# Editing a minibinder against a lipocalin-like protein

The target is a lipocalin-like domain-containing protein from Flavobacteriaceae, and the sequence used here may represent a single domain of it.

Target sequence: MRPLYTLILCLALFGCKDKIVKSDLNFITGYWEIEKVTLPDGSKKEYPVNTSIDYMEVNNLMGFRKKVQPKFNGTYDTSNDAELFTIYERDGVFFMNYKTELSEWQEKIVSLSKNNLSLKSEDNITYHYKRFEPININ

The binding site is formed from strands and loops, and the starting design is a helical minibinder of 94 residues.

Starting sequence: NPELEKKRKKRKAIIKLVIKLVEMQLLKSESEEAKKRLREIKAELEELLEKISDENISEEEVEEIRKKEKKYRKQAFEIAEADEARAKAKAAQQ

This is the structural model for those sequences.
Amino acid sequence: MRPLYTLILCLALFGCKDKIVKSDLNFITGYWEIEKVTLPDGSKKEYPVNTSIDYMEVNNLMGFRKKVQPKFNGTYDTSNDAELFTIYERDGVFFMNYKTELSEWQEKIVSLSKNNLSLKSEDNITYHYKRFEPININ
Amino acid sequence: NPELEKKRKKRKAIIKLVIKLVEMQLLKSESEEAKKRLREIKAELEELLEKISDENISEEEVEEIRKKEKKYRKQAFEIAEADEARAKAKAAQQ
């Protein structure tokens, strides 16, 4: 039984190894730029640098998410509306639950670290974000 | 020199951000003249990005790149302002 079986087992473990604990949820606060998506069939699509930036805050399992647009003059435009969410745990997995007056949806937190965030939609699309550090260009 | 490396990394990050902003403006712009100018600015910024990515770069070169980046960013800003004004004028007539 060759290194191939060992490699396959290691890859499967990597896919399941990112255990998120409640204290890790503080990493969600900050700015996030989408890097790529994983489609339901497992294929990956890389995003160009043209995607907007998400700003998120989390405090005590509650938070909000809004779009942020850097500008050439060094300022950052924000949307007028924020999406409010709550975080809950089910079977050792954390979910972000969004609710408006008209709809409710959730995203599974697939991985979370200081610089990486992956969220899975109900349609089984996984959005992979990299932390964006705001830059004082002036 | 740690201070020079800090300046280099900061300028590199700024150039990457400005390239991203130019690319976003290219997708939004409806003016072929603006798009042509933005593609030229992008090419210049990409050349600066390559130069600033050399860890052996001199302090004089980092300063020269800083001045050029600021110039190209101002040009891109003026194009973006013109695009926005044009879009607002078109929307108001509908």
């Amino acid at each position: 039984m060759r290194p191939l079986y060992t490699l396959i087992l290691c890859l499967a473990l990597f896919g399941c190894k990112d255990k998120i604990v409640k204290s890790d949820l503080n990493f969600i606060t900050g700015y996030w730029e989408i890097e790529k998506v994983t489609l339901p069939d497992g294929s990956k699509k890389e995003y160009p640098v043209n995607t907007s930036i998400d700003y998120m805050e989390v405090n005590n399992l509650m938070g909000f998410r809004k779009k942020v647009q850097p500008k050439f003059n060094g300022t950052y435009d924000t949307s007028n509306d924020a999406e409010l969410f709550t975080i809950y745990e089910r079977d050792g997995v954390f979910f972000m639950n969004y609710k408006t007056e008209l709809s409710e949806w959730q995203e599974k937190i697939v991985s979370l670290s200081k610089n990486n965030l992956s969220l899975k939609s109900e349609d089984n699309i996984t959005y992979h974000y990299k932390r964006f550090e705001p830059i004082n260009i002036n | 020199n740690p201070e020079l490396e800090k300046k280099r990394k900061k300028r590199k990050a700024i150039i990457k951000l400005v390239i991203k902003l130019v690319e976003m403006q290219l997708l939004k712009s409806e003016s072929e003249e603006a798009k042509k100018r933005l593609r030229e600015i992008k090419a210049e910024l990409e050349e600066l990005l390559e130069k600033i990515s050399d860890e052996n770069i001199s302090e004089e070169e980092v300063e020269e790149i800083r001045k050029k980046e600021k110039k190209y960013r101002k040009q891109a800003f003026e194009i973006a302002e013109a695009d926005e004004a044009r879009a607002k004028a078109k929307a108001a007539q509908q």

Initially, binder helix 1 lies against target N50, P70, K71, F72, I135 and I137, and its K20 forms a salt bridge with target E33. On helix 3, binder R73, A76, F77 and A80 gather around target F72. Every structure and outcome described here is computed, not measured. Each candidate is made from the running best and compared with it.

## R73V

With R73V, on helix 3, predicted affinity rises. The arginine lies against target F72 and I137 and hydrogen-bonds to the I137 backbone, whereas valine keeps only the nonpolar contact with I137. Helix 1 also adjusts: binder L17 moves from target P70 to I137, binder M24 meets P70, and binder K20 gains a hydrogen bond to the backbone of target P48. These changes may outweigh the lost bond. The edit is carried forward.

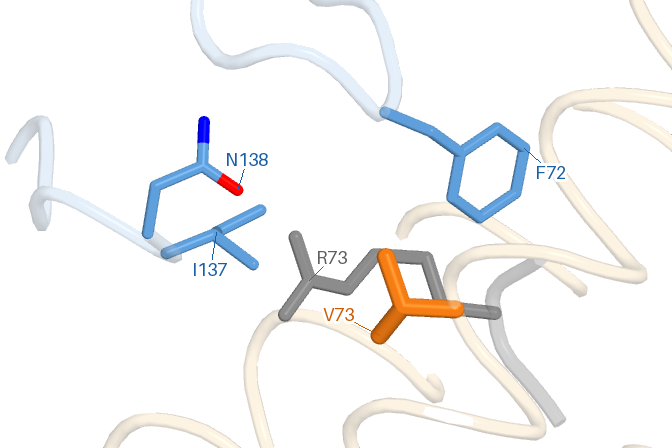
R73V beside target F72, I137 and N138, with the old side chain in gray, the new in orange and target residues in blue. Each close-up shows one of several predicted models, with close polar atoms joined by dashes; the text follows the consensus of the predictions, so the two can differ.

## L17F, K28H and E69D

Predicted affinity is lower for L17F, K28H and E69D together. On helix 1, F17 covers the same target residues as leucine (F132, I135 and I137), while H28 stays against target T51 and adds hydrogen bonds to its backbone and to target Q69. On helix 3, D69 loses a faint contact with target I137. The contacts do not explain the decline.

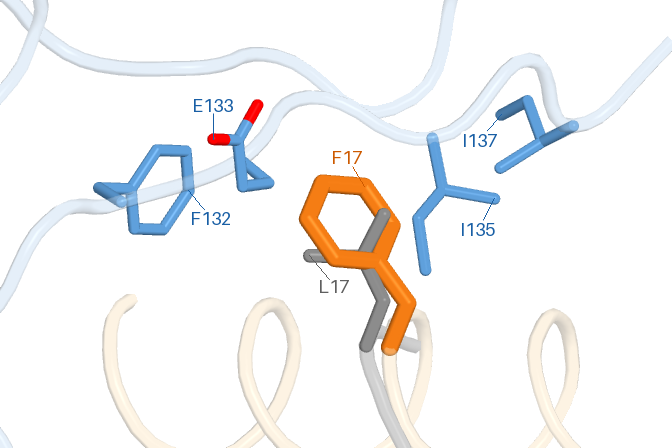
L17F with target F132, E133, I135 and I137.

## M24L, K70Q and F77V

When M24L, K70Q and F77V are combined, predicted affinity falls steeply. In the running best, binder M24 rests on target P70, binder K70 grazes target N138, and binder F77 meets target F72 and N73. The edited binder cannot be placed reliably on the target, so its contacts are unknown and no single edit can be blamed.

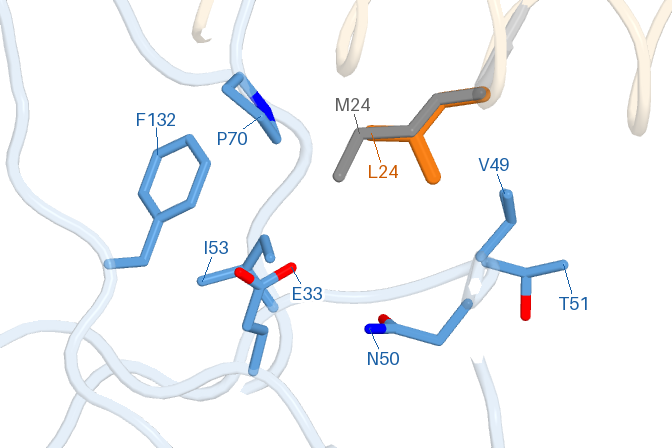
M24L with target E33, V49, N50, T51, I53, P70 and F132.

## F77E

The helix 3 edit F77E gives higher predicted affinity. Phenylalanine touches target F72 and N73, but glutamate touches only F72. Its methylene groups may supply enough contact with the ring while its carboxylate remains hydrated. This candidate becomes the running best, carrying V73 and E77.

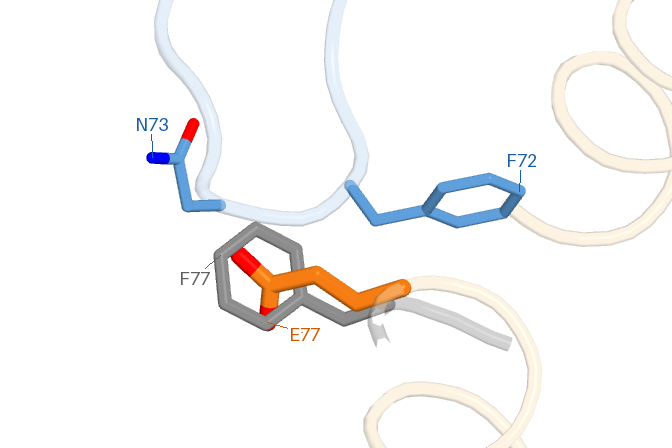
F77E beside target F72 and N73.

## V18R, E69F and K70A

Predicted affinity falls with V18R, E69F and K70A. On helix 1, V18 only brushes target F72, whereas R18 hydrogen-bonds to its backbone and lies against both it and target I137. On helix 3, position 69 has no stable partner before or after, and A70 loses light contacts with target I137 and N138. Placing a charge among nonpolar groups may be costly, but the edits are not separated.

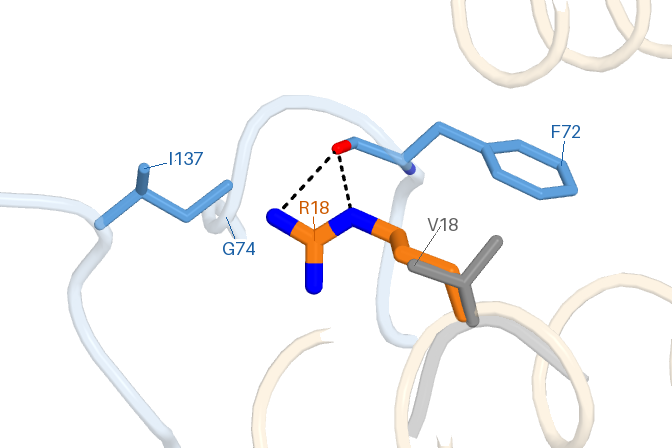
V18R with target F72, G74 and I137.

## V73R

Restoring arginine through V73R leaves predicted affinity lower. Valine in this background only skims target F72, while arginine reaches both F72 and I137. However, binder K20 loses its bond to target P48, and binder M24 leaves target P70. This reverses gains seen with R73V and suggests that position 73 acts partly through the seating of helix 1.

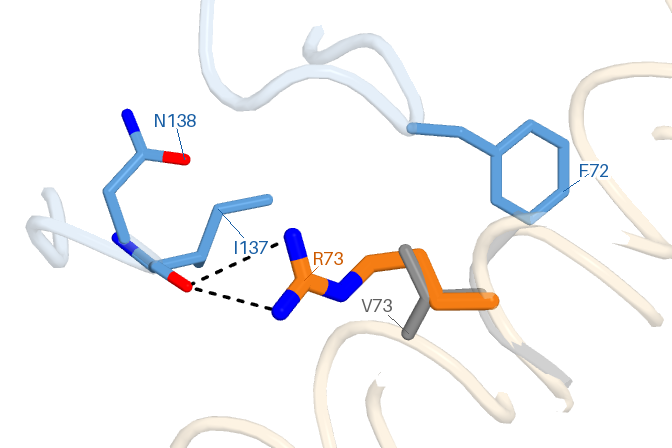
V73R beside target F72, I137 and N138.

## E77L

With E77L, predicted affinity is much lower. Leucine keeps glutamate's contact with target F72 and adds target N73. Meanwhile, binder K20, M24 and L27 lose their respective contacts with target P48, P70 and T51. The extra nonpolar contact on helix 3 appears to come at the expense of helix 1.

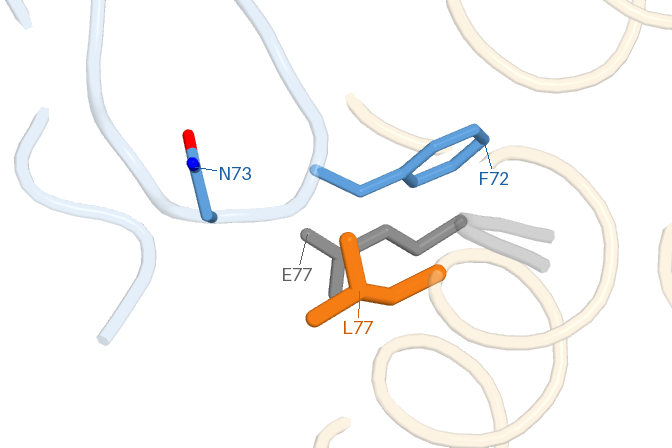
E77L beside target F72 and N73.

## E77H

Predicted affinity falls sharply with E77H. Histidine also extends from target F72 to N73, and again binder K20 releases target P48 and binder M24 leaves target P70. Phenylalanine, leucine and histidine all touch N73 and all fare worse than glutamate, so either avoiding that contact or carrying a negative charge may matter. Binder E77 stays.

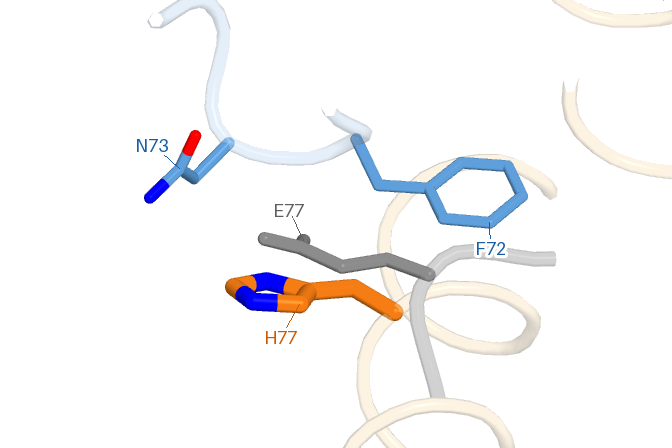
E77H beside target F72 and N73.

## L17Y, V73R and E84K

For the combination of L17Y, V73R and E84K, predicted affinity rises. Binder Y17 occupies leucine's nonpolar patch of target F132, I135 and I137. Binder R73 lies against target F72 and I137 and bonds to the I137 backbone. On helix 3, E84 places a negative charge near target D77, and K84 turns that repulsion into a salt bridge. Binder K10 also gains a hydrogen bond to the backbone of target N138.

Because V73R alone is unfavorable, the gain seems to require L17Y, E84K or both. The charge reversal offers the clearest chemical explanation, although it is not tested alone. All three edits are carried forward alongside E77.

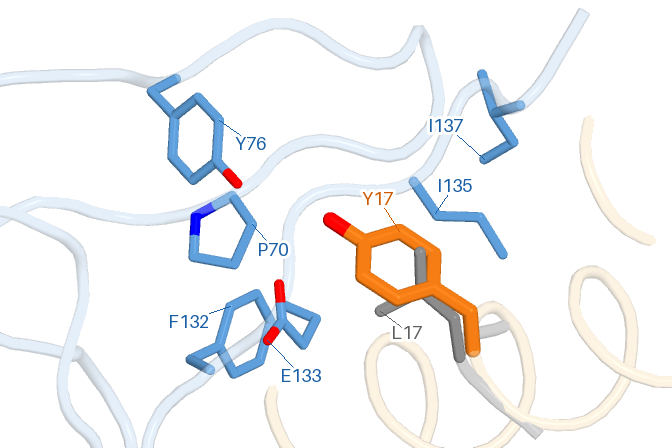
L17Y with target P70, Y76, F132, E133, I135 and I137.

## A76W

The edit A76W, on helix 3, makes predicted affinity far lower. Alanine sits against target F72, whereas tryptophan meets target K71 instead. Binder I14 and Y17 shift from target I137 to F72, and binder K10 loses its bond to target N138. The indole probably cannot fit where the methyl group does and displaces the binder.

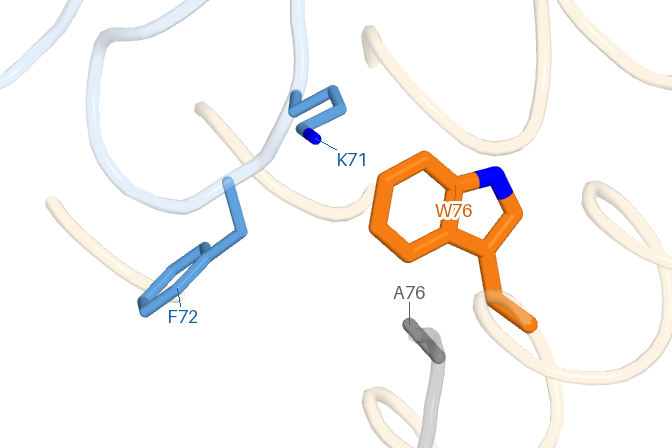
A76W beside target K71 and F72.

## K20Q, L21M and L27Q

Predicted affinity falls when helix 1 receives K20Q, L21M and L27Q. Binder Q20 replaces the salt bridge to target E33 with a hydrogen bond, loses target P48 and touches target F132. Binder M21 adds target K71 to P70 and F72, while binder Q27 keeps target V49 and T51 but loses N50. Loss of the charge pair is a plausible cause, though the other edits may contribute.

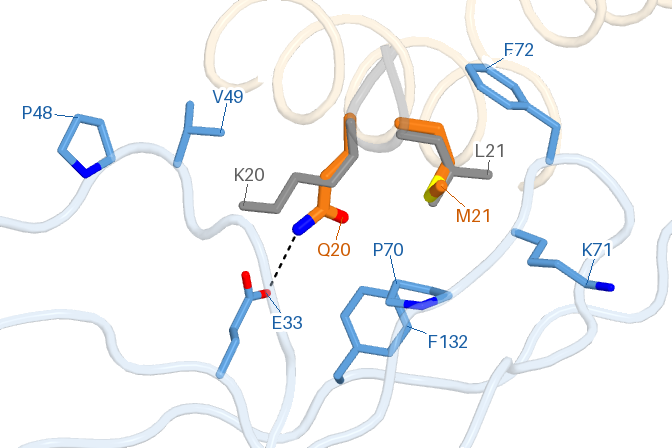
L21M and K20Q with target E33, P48, V49, P70, K71, F72 and F132.

## L27H, R73E and K84G

Together, L27H, R73E and K84G bring a large fall in predicted affinity. Binder H27 retains target V49 and T51 but not N50. Binder E73 loses the backbone bond to target I137 and only grazes that residue and F72, and binder G84 cannot pair with target D77. Glycine may also destabilize helix 3, but the share of each edit is unknown.

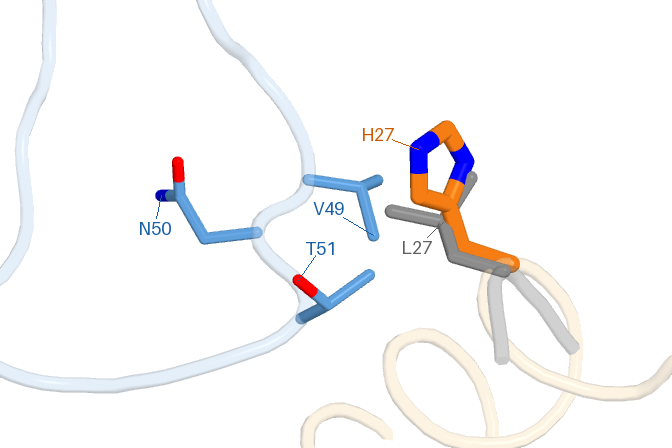
L27H with target V49, N50 and T51.

## R73K

Predicted affinity is essentially unchanged by R73K. Lysine preserves the contact with target F72 and the hydrogen bond to the backbone of target I137, although it gives up nonpolar contact with I137. Either long, positively charged donor appears adequate in this background. The running best keeps R73.

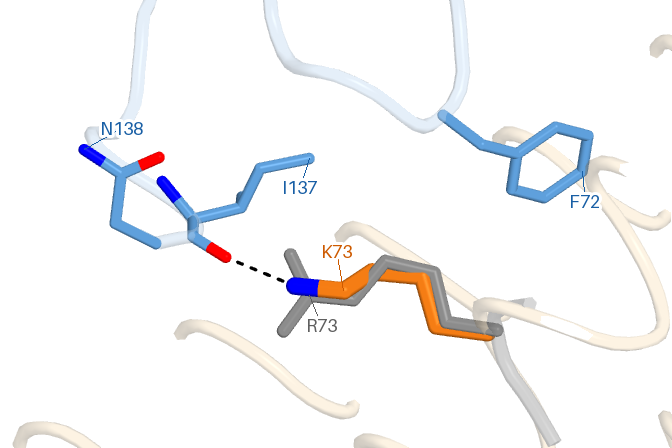
R73K beside target F72, I137 and N138.

## L21F

With L21F, on helix 1, predicted affinity is far lower. Leucine nestles against target P70 and F72, but the edited binder has no dependable modelled position on the target. The rigid ring may be too large for this space, although no new contacts are available to confirm that.

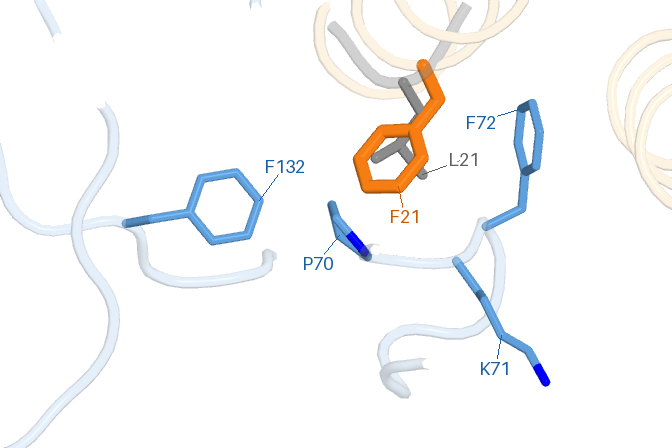
L21F with target P70, K71, F72 and F132.

## L21N

After L21N, predicted affinity stays about level. Asparagine touches target P70 and F72, as leucine does. Elsewhere, binder Y17 trades target I137 for K71, and binder R73 loses its backbone bond to I137. Since asparagine is polar but far less bulky than phenylalanine, size may matter more than hydrophobicity here. Binder L21 is retained.

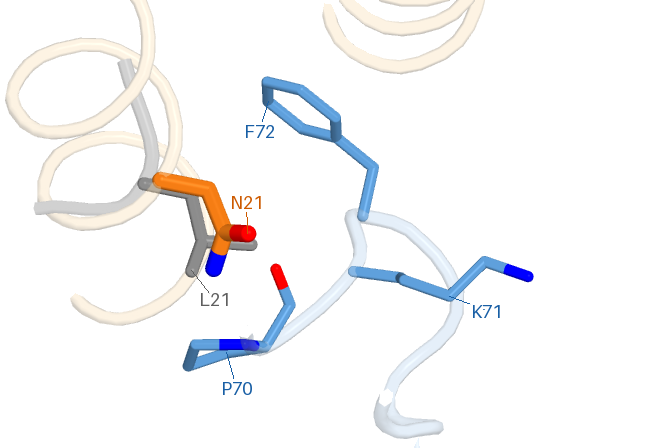
L21N with target P70, K71 and F72.

## A13D, K20I and A80G

Predicted affinity falls greatly with A13D, K20I and A80G. On helix 1, position 13 remains in marginal contact with target I135, while I20 loses lysine's bonds to target E33 and P48 and merely brushes target F132. On helix 3, G80 lacks the methyl group that meets target F72. The losses at binder positions 20 and 80 are the likelier causes, but neither is isolated.

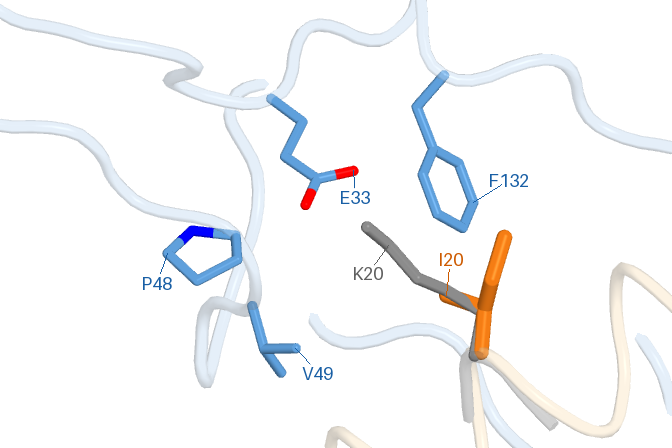
K20I with target E33, P48, V49 and F132.

## The design with L17Y, F77E and E84K

The overall best is the candidate made by L17Y, V73R and E84K. Because position 73 returns to arginine, it differs from the start only by L17Y, F77E and E84K. Its predicted affinity is much higher than that of the starting design, and its interface is modelled with confidence.

Final sequence: NPELEKKRKKRKAIIKYVIKLVEMQLLKSESEEAKKRLREIKAELEELLEKISDENISEEEVEEIRKKEKKYRKQAEEIAEADKARAKAKAAQQ

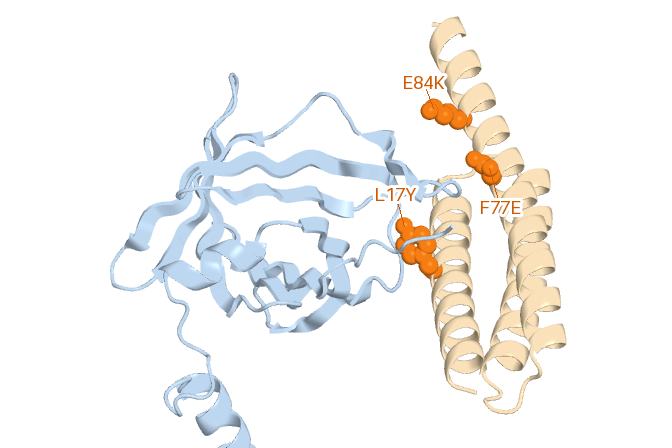
The final complex, with the target in pale blue, the binder in pale orange and side chains that differ from the start as orange spheres.

## What the target wants from a binder

The predictions favor a close fit around target F72, supplied by binder V18, L21 and V22 on helix 1 and R73, A76, E77 and A80 on helix 3. Alanine suits binder position 76, leucine or asparagine suits 21, and glutamate is the best residue tried at 77. Nearby, binder I14 and Y17 cover the nonpolar patch of target F132, I135 and I137, while binder M24 and L27 lie along the target loop from V49 to S52.

Around this core, the predictions favor complementary charges, with binder K20 facing target E33 and binder K84 facing target D77, although the evidence for both comes from combined edits. Binder position 73 depends on context: valine is preferred to arginine alongside L17 and E84, while arginine and lysine serve about equally alongside Y17 and K84.

The predictions disfavor large aromatic residues at binder positions 21 and 76, and leucine or histidine at 77. They also argue against judging an edit by its local contacts alone, since predicted affinity repeatedly falls when a side chain gains a partner while helix 1 loses contacts elsewhere.